# Fitting a nanobody to the helices of a DUF5339 protein

A cysteine lies on one of the helices in this binding site, among leucines, alanines and a scattering of polar side chains. The target is a DUF5339 domain-containing protein from Morganellaceae, and the binder is a nanobody. Every structure and binding effect here is computed rather than measured.

Target sequence: MKRLLLAFCLTPVLAMAENAPLNISELANDYCEITGQTLSEAYSTNKTNSELTQATIAKLKSENVDLKQLETLESDLRQNLATAIDAIRSNKSNFANEADFQKSLNDSISACKLQTELLLNKS

Starting nanobody: EVQLVESGGGLVQPGGSLRLSCAASGRILLFSTMGWYRQAPGKGRELVAGIQGGGGITGYADSVKGRFTISRDNAKNTLYLQMNSLRPEDTAVYYCAFSRQAVDFNDADAFDYWGQGTLVTVSS

Predicted starting complex, target first:
Amino acid sequence: MKRLLLAFCLTPVLAMAENAPLNISELANDYCEITGQTLSEAYSTNKTNSELTQATIAKLKSENVDLKQLETLESDLRQNLATAIDAIRSNKSNFANEADFQKSLNDSISACKLQTELLLNKS
Amino acid sequence: EVQLVESGGGLVQPGGSLRLSCAASGRILLFSTMGWYRQAPGKGRELVAGIQGGGGITGYADSVKGRFTISRDNAKNTLYLQMNSLRPEDTAVYYCAFSRQAVDFNDADAFDYWGQGTLVTVSS
Repeated sequence: MKRLLLAFCLTPVLAMAENAPLNISELANDYCEITGQTLSEAYSTNKTNSELTQATIAKLKSENVDLKQLETLESDLRQNLATAIDAIRSNKSNFANEADFQKSLNDSISACKLQTELLLNKS
Repeated sequence: EVQLVESGGGLVQPGGSLRLSCAASGRILLFSTMGWYRQAPGKGRELVAGIQGGGGITGYADSVKGRFTISRDNAKNTLYLQMNSLRPEDTAVYYCAFSRQAVDFNDADAFDYWGQGTLVTVSS
């Protein structure tokens, strides 16, 4: 009985952990960091809106970020990225320098992670 | 859906200050855009200030630049407008606006959700 209980606890727990759903915190972190890096590059590089957007979608796919779990259509994300990139480039003068921009962007990334986790935990 | 509740309006003398708050409840989406608009009697609704979530980009109407500051408290899902050096021409109903998407906050038609407004009166 005790040895059977020990084997049962080790074996079934490991199997259930291997079948567990994706980590919601990791999903939120990856989505917000990857999209945030795109916005950083919008400020710091001359890559086209199309280049940045396509690279972002490819990176999200390679990191297994499931947009369906984020209730986001890829087409909507592409439009959001395009609009945000244009806004950053049209408003670079709002920031004294890149460090000033990056501080504001980091605050937005943190908000993205918090809000995304809250939304996913409520579903 | 997102629900927006403005507060902080009132009567203030010229040169005074007010802080408007907009509490957002419900689902907050990534890349959201928020803004403050105002409508004076007999005039159309105009942008006062906007903030875009994707990069934290803020913008202001020329008439308020240097006097008003938009900010957001992410932990409280609350948008603020700090209004300093108030003038009689700032008298208006102030509206909070929200879009689930990264939109141009200068485009009032791009916002999906609007609050009911809070009245600011600047009078001696």

Numbering runs sequentially along each chain, without an antibody scheme. Mutations are always in the binder. Each mutant is built on, and compared with, the incumbent, the best design so far.

## 1. D104R

Q: Binder D104, in CDR3, has no steady contact with the target. Is D104R worth synthesizing for tighter predicted binding?

A: No, it probably binds worse. The mutant has no reliable pose, and the contacts do not explain why this charge reversal matters.

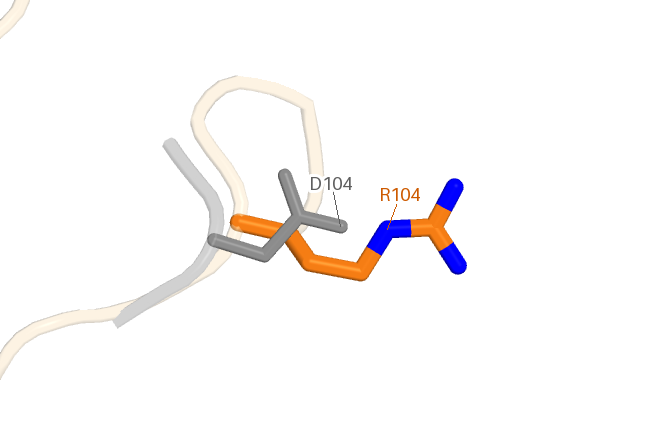
D104R overlaid on the incumbent's pose, with the old side chain gray, the new one orange, and no target residue (blue in these close-ups) near enough to draw. Only one of the repeated predictions is pictured each time, with dashes for its possible hydrogen bonds; the discussion ignores those that don't recur across predictions.

## 2. R27G

Q: Binder R27, in CDR1, rests against target E71 and L119, forming a salt bridge with E71. If R27G were built, would it be expected to beat the incumbent?

A: Most likely, yes, and it becomes the incumbent. G27 only grazes target Q115, and binder F31 loses target T35. These losses do not explain the gain, though glycine may let the loop settle differently.

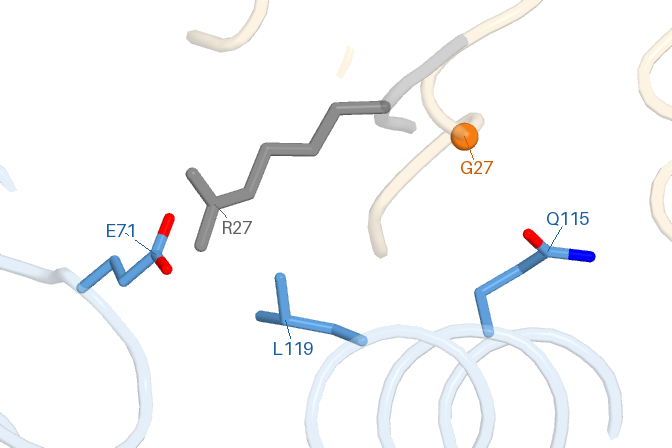
R27G with target E71, Q115 and L119.

## 3. Q52V/G55M/I57Q/A102N

Q: In CDR2, Q52 brushes target T83 and A87, G55 makes a backbone hydrogen bond to S104, and I57 lies on N91 and F95. In CDR3, A102 meets target T83 and N80, bonding to N80 through backbone. Is predicted binding lower or higher after these mutations?

A: Much lower, with no dependable pose. Polar glutamine may suit target F95 poorly, but no mutation is isolated.

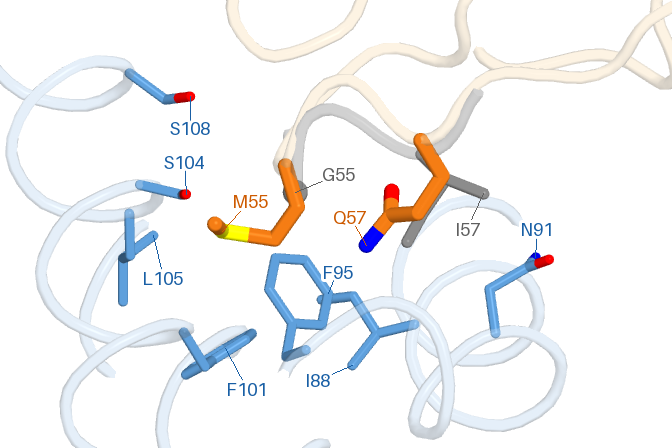
G55M and I57Q with target I88, N91, F95 and S104.

## 4. G27P/L30I/F31L/Q52P

Q: G27 and Q52 touch the target only lightly. In CDR1, L30 rests on target S108 and C112, and F31 on L77, N80, L81 and A84. Do the predictions make this mutant worth synthesizing?

A: No, it probably binds far worse, and its placement is uncertain. The prolines could distort both loops, and removing the F31 ring could loosen the packing.

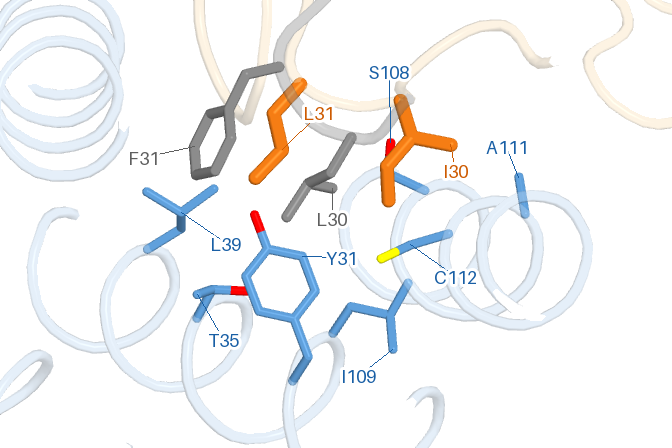
F31L and L30I overlaid on the incumbent's pose, near target T35, L39, S108 and C112.

## 5. G27K/L30M/G54K/I57G

Q: G27 grazes target Q115, and G54, in CDR2, grazes L39, L105 and S108. Binder L30 covers target S108 and C112, while I57 covers N91 and F95. Would this mutant be expected to outdo the incumbent?

A: Probably not; it would fall far short. No convincing pose emerges. Lysine may be too bulky and charged for position 54, and glycine removes the side chain that packed at 57.

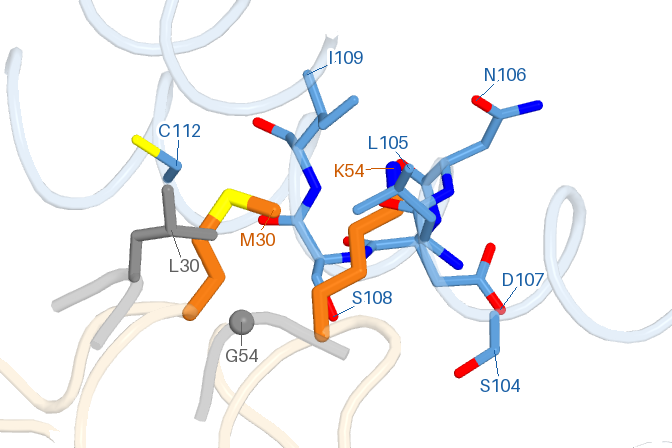
L30M and G54K overlaid on the incumbent's pose, near target L105, S108 and C112.

## 6. I28F

Q: Binder I28, in CDR1, just reaches target Q115. Does I28F lower or raise predicted binding?

A: It lowers it. F28 finds no steady partner, so the larger ring seems to add nothing here, although that alone does not explain the decline.

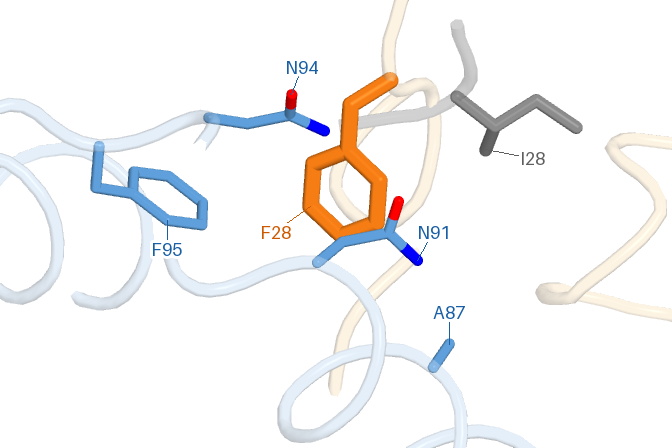
I28F, with the old binder overlaid on the new pose, and target A87, N91, N94 and F95.

## 7. G55V/D112A

Q: G55 makes a backbone hydrogen bond to target S104, while binder D112, in CDR3, has no lasting contact. Is G55V/D112A worth making for tighter predicted binding?

A: Yes, likely worth it, and both mutations carry forward. V55 nestles against target L39, I88, F101 and L105, binder Q52 settles onto target A87, and A112 has no lasting contact either. Burying valine in this hydrophobic patch is the plausible reason, though removing the charge could contribute.

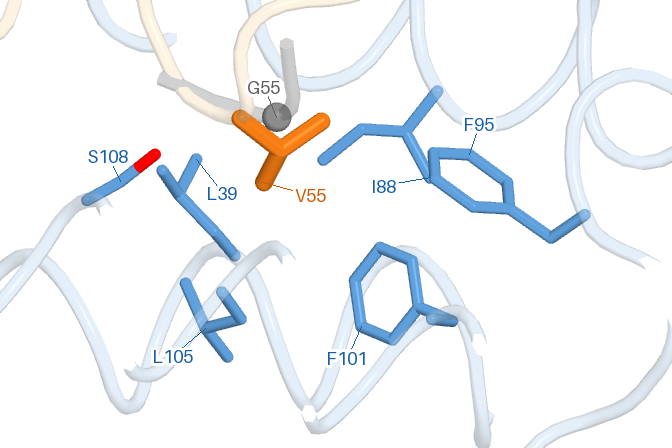
G55V with target L39, I88, F101 and L105.

## 8. F31L

Q: Binder F31 lies against target L77, N80, L81 and A84. Assuming F31L were built, would it be predicted to beat the incumbent?

A: Probably not; it would trail badly. L31 keeps target N80 and L81 and gains L39, but loses L77 and A84. Binder V55 trades target L39 and I88 for S104, Q52 leaves A87, and I28 picks up L119. Leucine apparently cannot fill the space as a flat ring does.

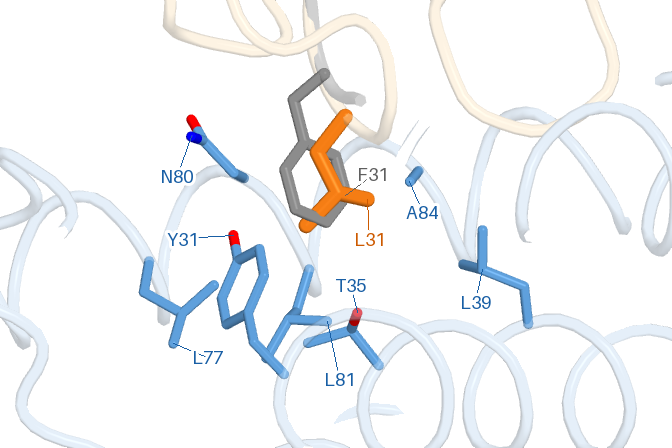
F31L with target L39, L77, N80, L81 and A84.

## 9. L30I/F31L/G54D/V103A

Q: L30 meets target S108 and C112, and F31 the patch around L81. Binder G54 has a backbone hydrogen bond to target S108, and V103, in CDR3, brushes T83. Is modelled binding lower or higher after these mutations?

A: Far lower, with no trustworthy pose. F31L was costly alone and may be enough, while aspartate could also crowd the close approach at position 54.

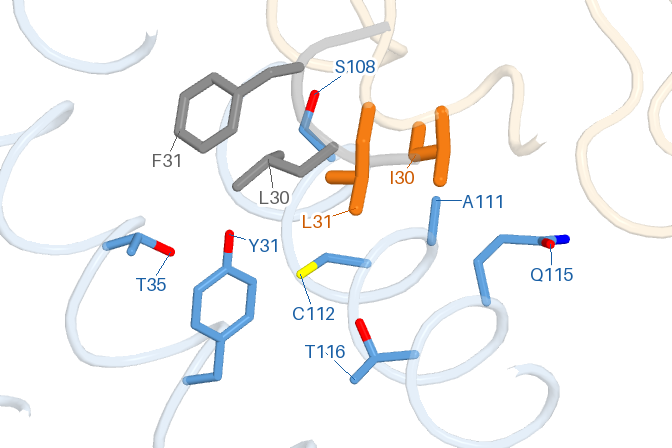
F31L and L30I overlaid on the incumbent's pose, near target T35, S108 and C112.

## 10. G27R/I28F/L30F/F111L

Q: G27 and I28 skim target Q115, and L30 sits on S108 and C112. Binder F111, in CDR3, makes no steady contact. Is this mutant worth synthesizing, going by predicted binding?

A: Yes, likely so, and it becomes the incumbent. F30 keeps target S108 and C112 and extends to T35 and L39. Binder R27 rests on target L118, near the like charge of K122, while F28 still skims Q115 and L111 has no steady partner. Binder V55 gives up target L39 but gains S104 and a backbone hydrogen bond to S108.

The broader reach of F30 is the likeliest reason, though it is not isolated. I28F lost on its own earlier, so joining a winning set does not show that it helps.

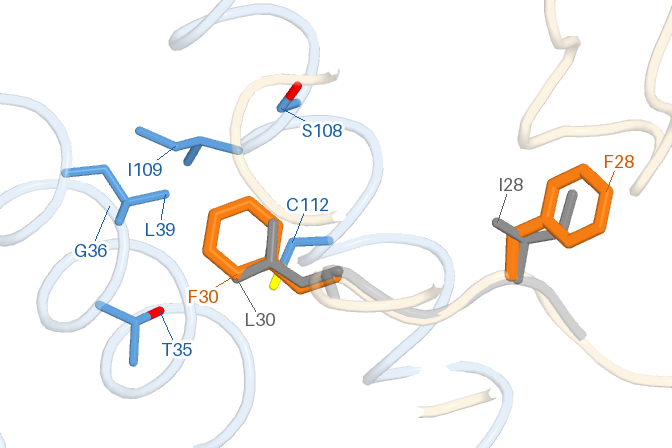
L30F and I28F with target T35, L39, S108 and C112.

## 11. F30S/Q52Y/Q101H/A102Q

Q: F30 spans target T35, L39, S108 and C112, and Q52 rests on A87. In CDR3, Q101 meets target D76 and hydrogen-bonds to N80, while A102 meets N80 and T83. Would this mutant be expected to overtake the incumbent?

A: Probably not; it would fall well behind. S30 retains only target C112, H101 only D76, and binder V55 loses S104. Y52 and Q102 preserve their predecessors' contacts, so the lost ring and the lost Q101 hydrogen bond are the main suspects.

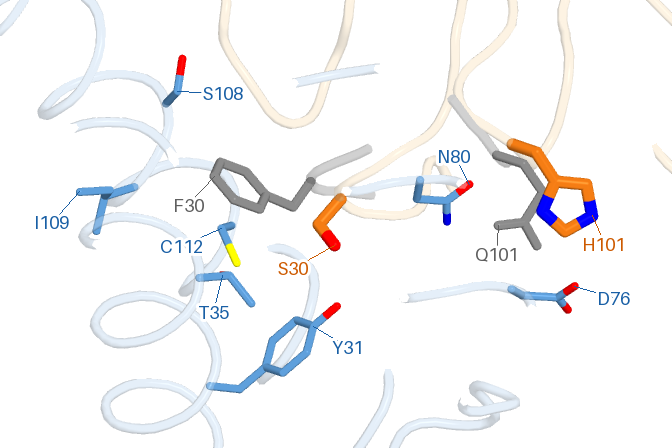
F30S and Q101H with target T35, D76, N80, S108 and C112.

## 12. F28Y/F31Y

Q: F28 lightly touches target Q115, and F31 lies on L77, N80, L81 and A84. Is predicted binding lower or higher after F28Y/F31Y?

A: Lower. Y28 sits more firmly on target Q115, but Y31 loses L77 and L81, and binder Q101 stops packing against N80. A hydroxyl may be unwelcome beside those leucines.

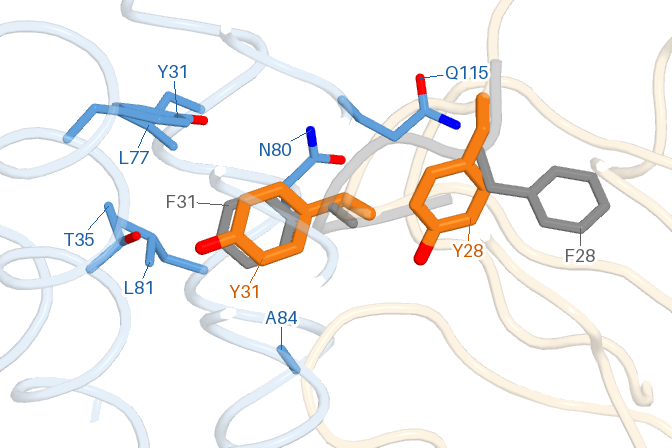
F31Y and F28Y with target L77, N80, L81, A84 and Q115.

## 13. F30Y

Q: Binder F30 bridges target T35 and L39 on one side and S108 and C112 on the other. Is F30Y worth making for tighter predicted binding?

A: No, it probably binds worse. Y30 keeps target S108 and C112 but loses T35 and L39. It gains a backbone hydrogen bond to target Q115 as binder framework residue N74 loses its own, and Q101 no longer packs against N80. The hydroxyl probably displaces the ring from its nonpolar seat.

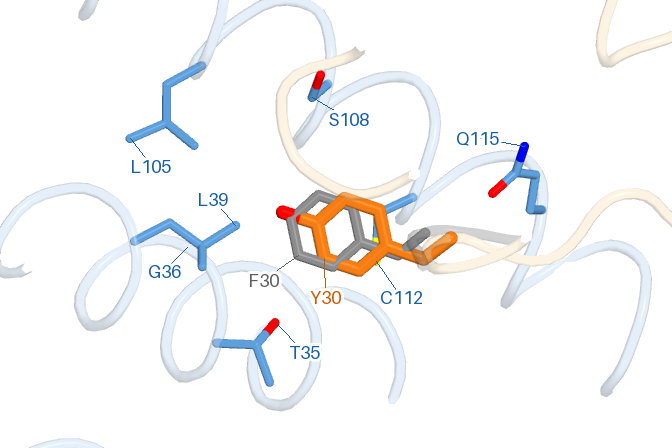
F30Y with target T35, L39, S108, C112 and Q115.

## 14. F30D/V55L

Q: F30 covers target T35, L39, S108 and C112. Binder V55 sits among target I88, F95, F101, S104 and L105, with a backbone bond to S108. If built, would F30D/V55L be predicted to win?

A: Probably not; it would fall far short, with no credible pose. Burying aspartate at position 30 is probably expensive, so leucine at 55 cannot be judged separately.

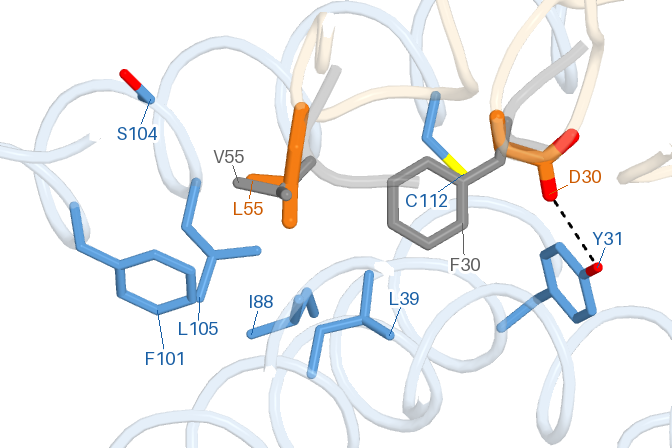
V55L and F30D with target L39, I88, F101, L105 and C112.

## 15. F31Y

Q: Binder F31 still contacts target L77, N80, L81 and A84. Does F31Y alone lower or raise predicted binding?

A: It lowers it. Y31 holds target L77, N80 and A84 but loses L81. Binder V55 loses target S104 and its bond to S108, and Q101 loses its packing against N80. The hydroxyl seems to unsettle the wider fit, though tyrosine costs less than leucine did.

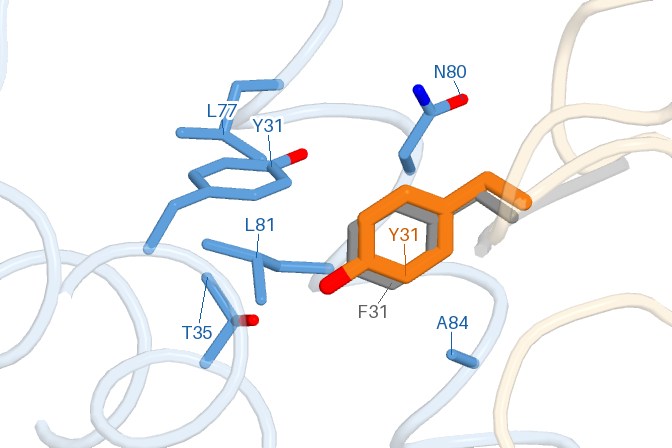
F31Y with target L77, N80, L81 and A84.

## 16. F31M/A102S

Q: F31 occupies that same patch, and A102 rests on target N80 and T83, with a backbone bond to N80. Do the binding predictions justify synthesizing F31M/A102S?

A: No, it probably binds much worse. S102 keeps those contacts and adds a backbone hydrogen bond to target T83. But M31 loses target L77 and A84, as leucine did, and binder R27 leaves L118. The missing ring probably outweighs the extra bond.

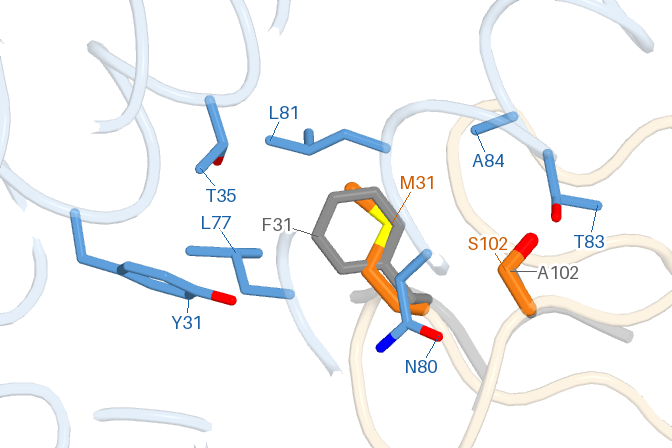
F31M and A102S with target L77, N80, L81, T83 and A84.

## 17. F31Q

Q: The ring of binder F31 presses on target L77, N80, L81 and A84. Would F31Q be expected to beat the incumbent?

A: Probably not; it would lose heavily, and no reliable pose is found. Glutamine is flexible and polar, so it probably offers neither the shape nor the chemistry for this largely hydrophobic patch.

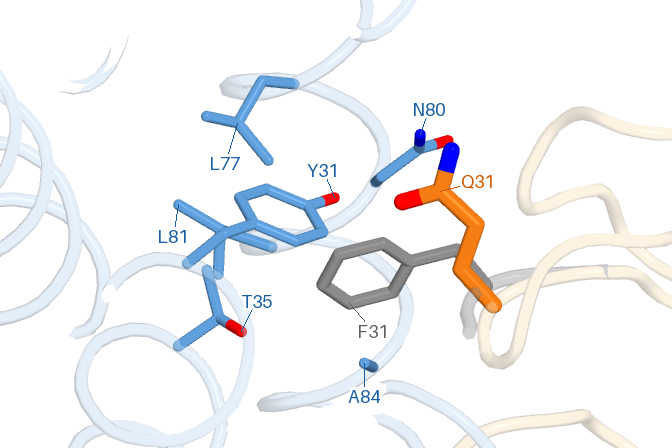
F31Q overlaid on the incumbent's pose, with target L77, N80, L81 and A84.

## What this target wants from a binder

The overall best is mutant 10, predicted to bind far better than the start, with a confidently modelled interface. It carries I28F/L30F/G55V/F111L/D112A, with R27 restored.

Final nanobody: EVQLVESGGGLVQPGGSLRLSCAASGRFLFFSTMGWYRQAPGKGRELVAGIQGGVGITGYADSVKGRFTISRDNAKNTLYLQMNSLRPEDTAVYYCAFSRQAVDFNDADALAYWGQGTLVTVSS

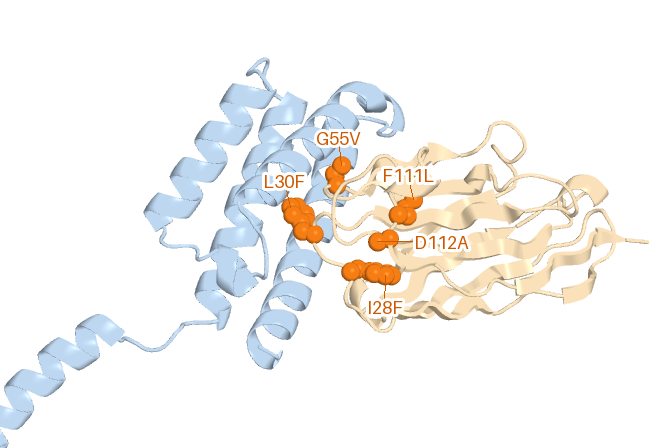
The final complex, with the target pale blue, the binder pale orange, and side chains that differ from the start as orange spheres.

The predictions favor three hydrophobic anchors. Binder position 31 wants phenylalanine against target L77, L81 and A84, and every replacement tried lost. Position 30 does best with phenylalanine reaching from target T35 and L39 to C112. Position 55 appears to suit a compact valine among target I88, F95, F101 and L105, although it was never tested alone.

Around these, the predictions favor keeping binder G54 close to target S108, I57 on F95, and Q101 and A102 at N80, though these positions changed only in combinations. Backbone hydrogen bonds from binder T58 to target N94 and from N74 to Q115 complete the interface.

They argue against hydroxyls on the rings at 30 and 31, against smaller or polar side chains there, and against arginine at 104. They also caution against chasing a salt bridge or hydrogen bond for its own sake, since on this target, well-fitted nonpolar packing appears to matter more.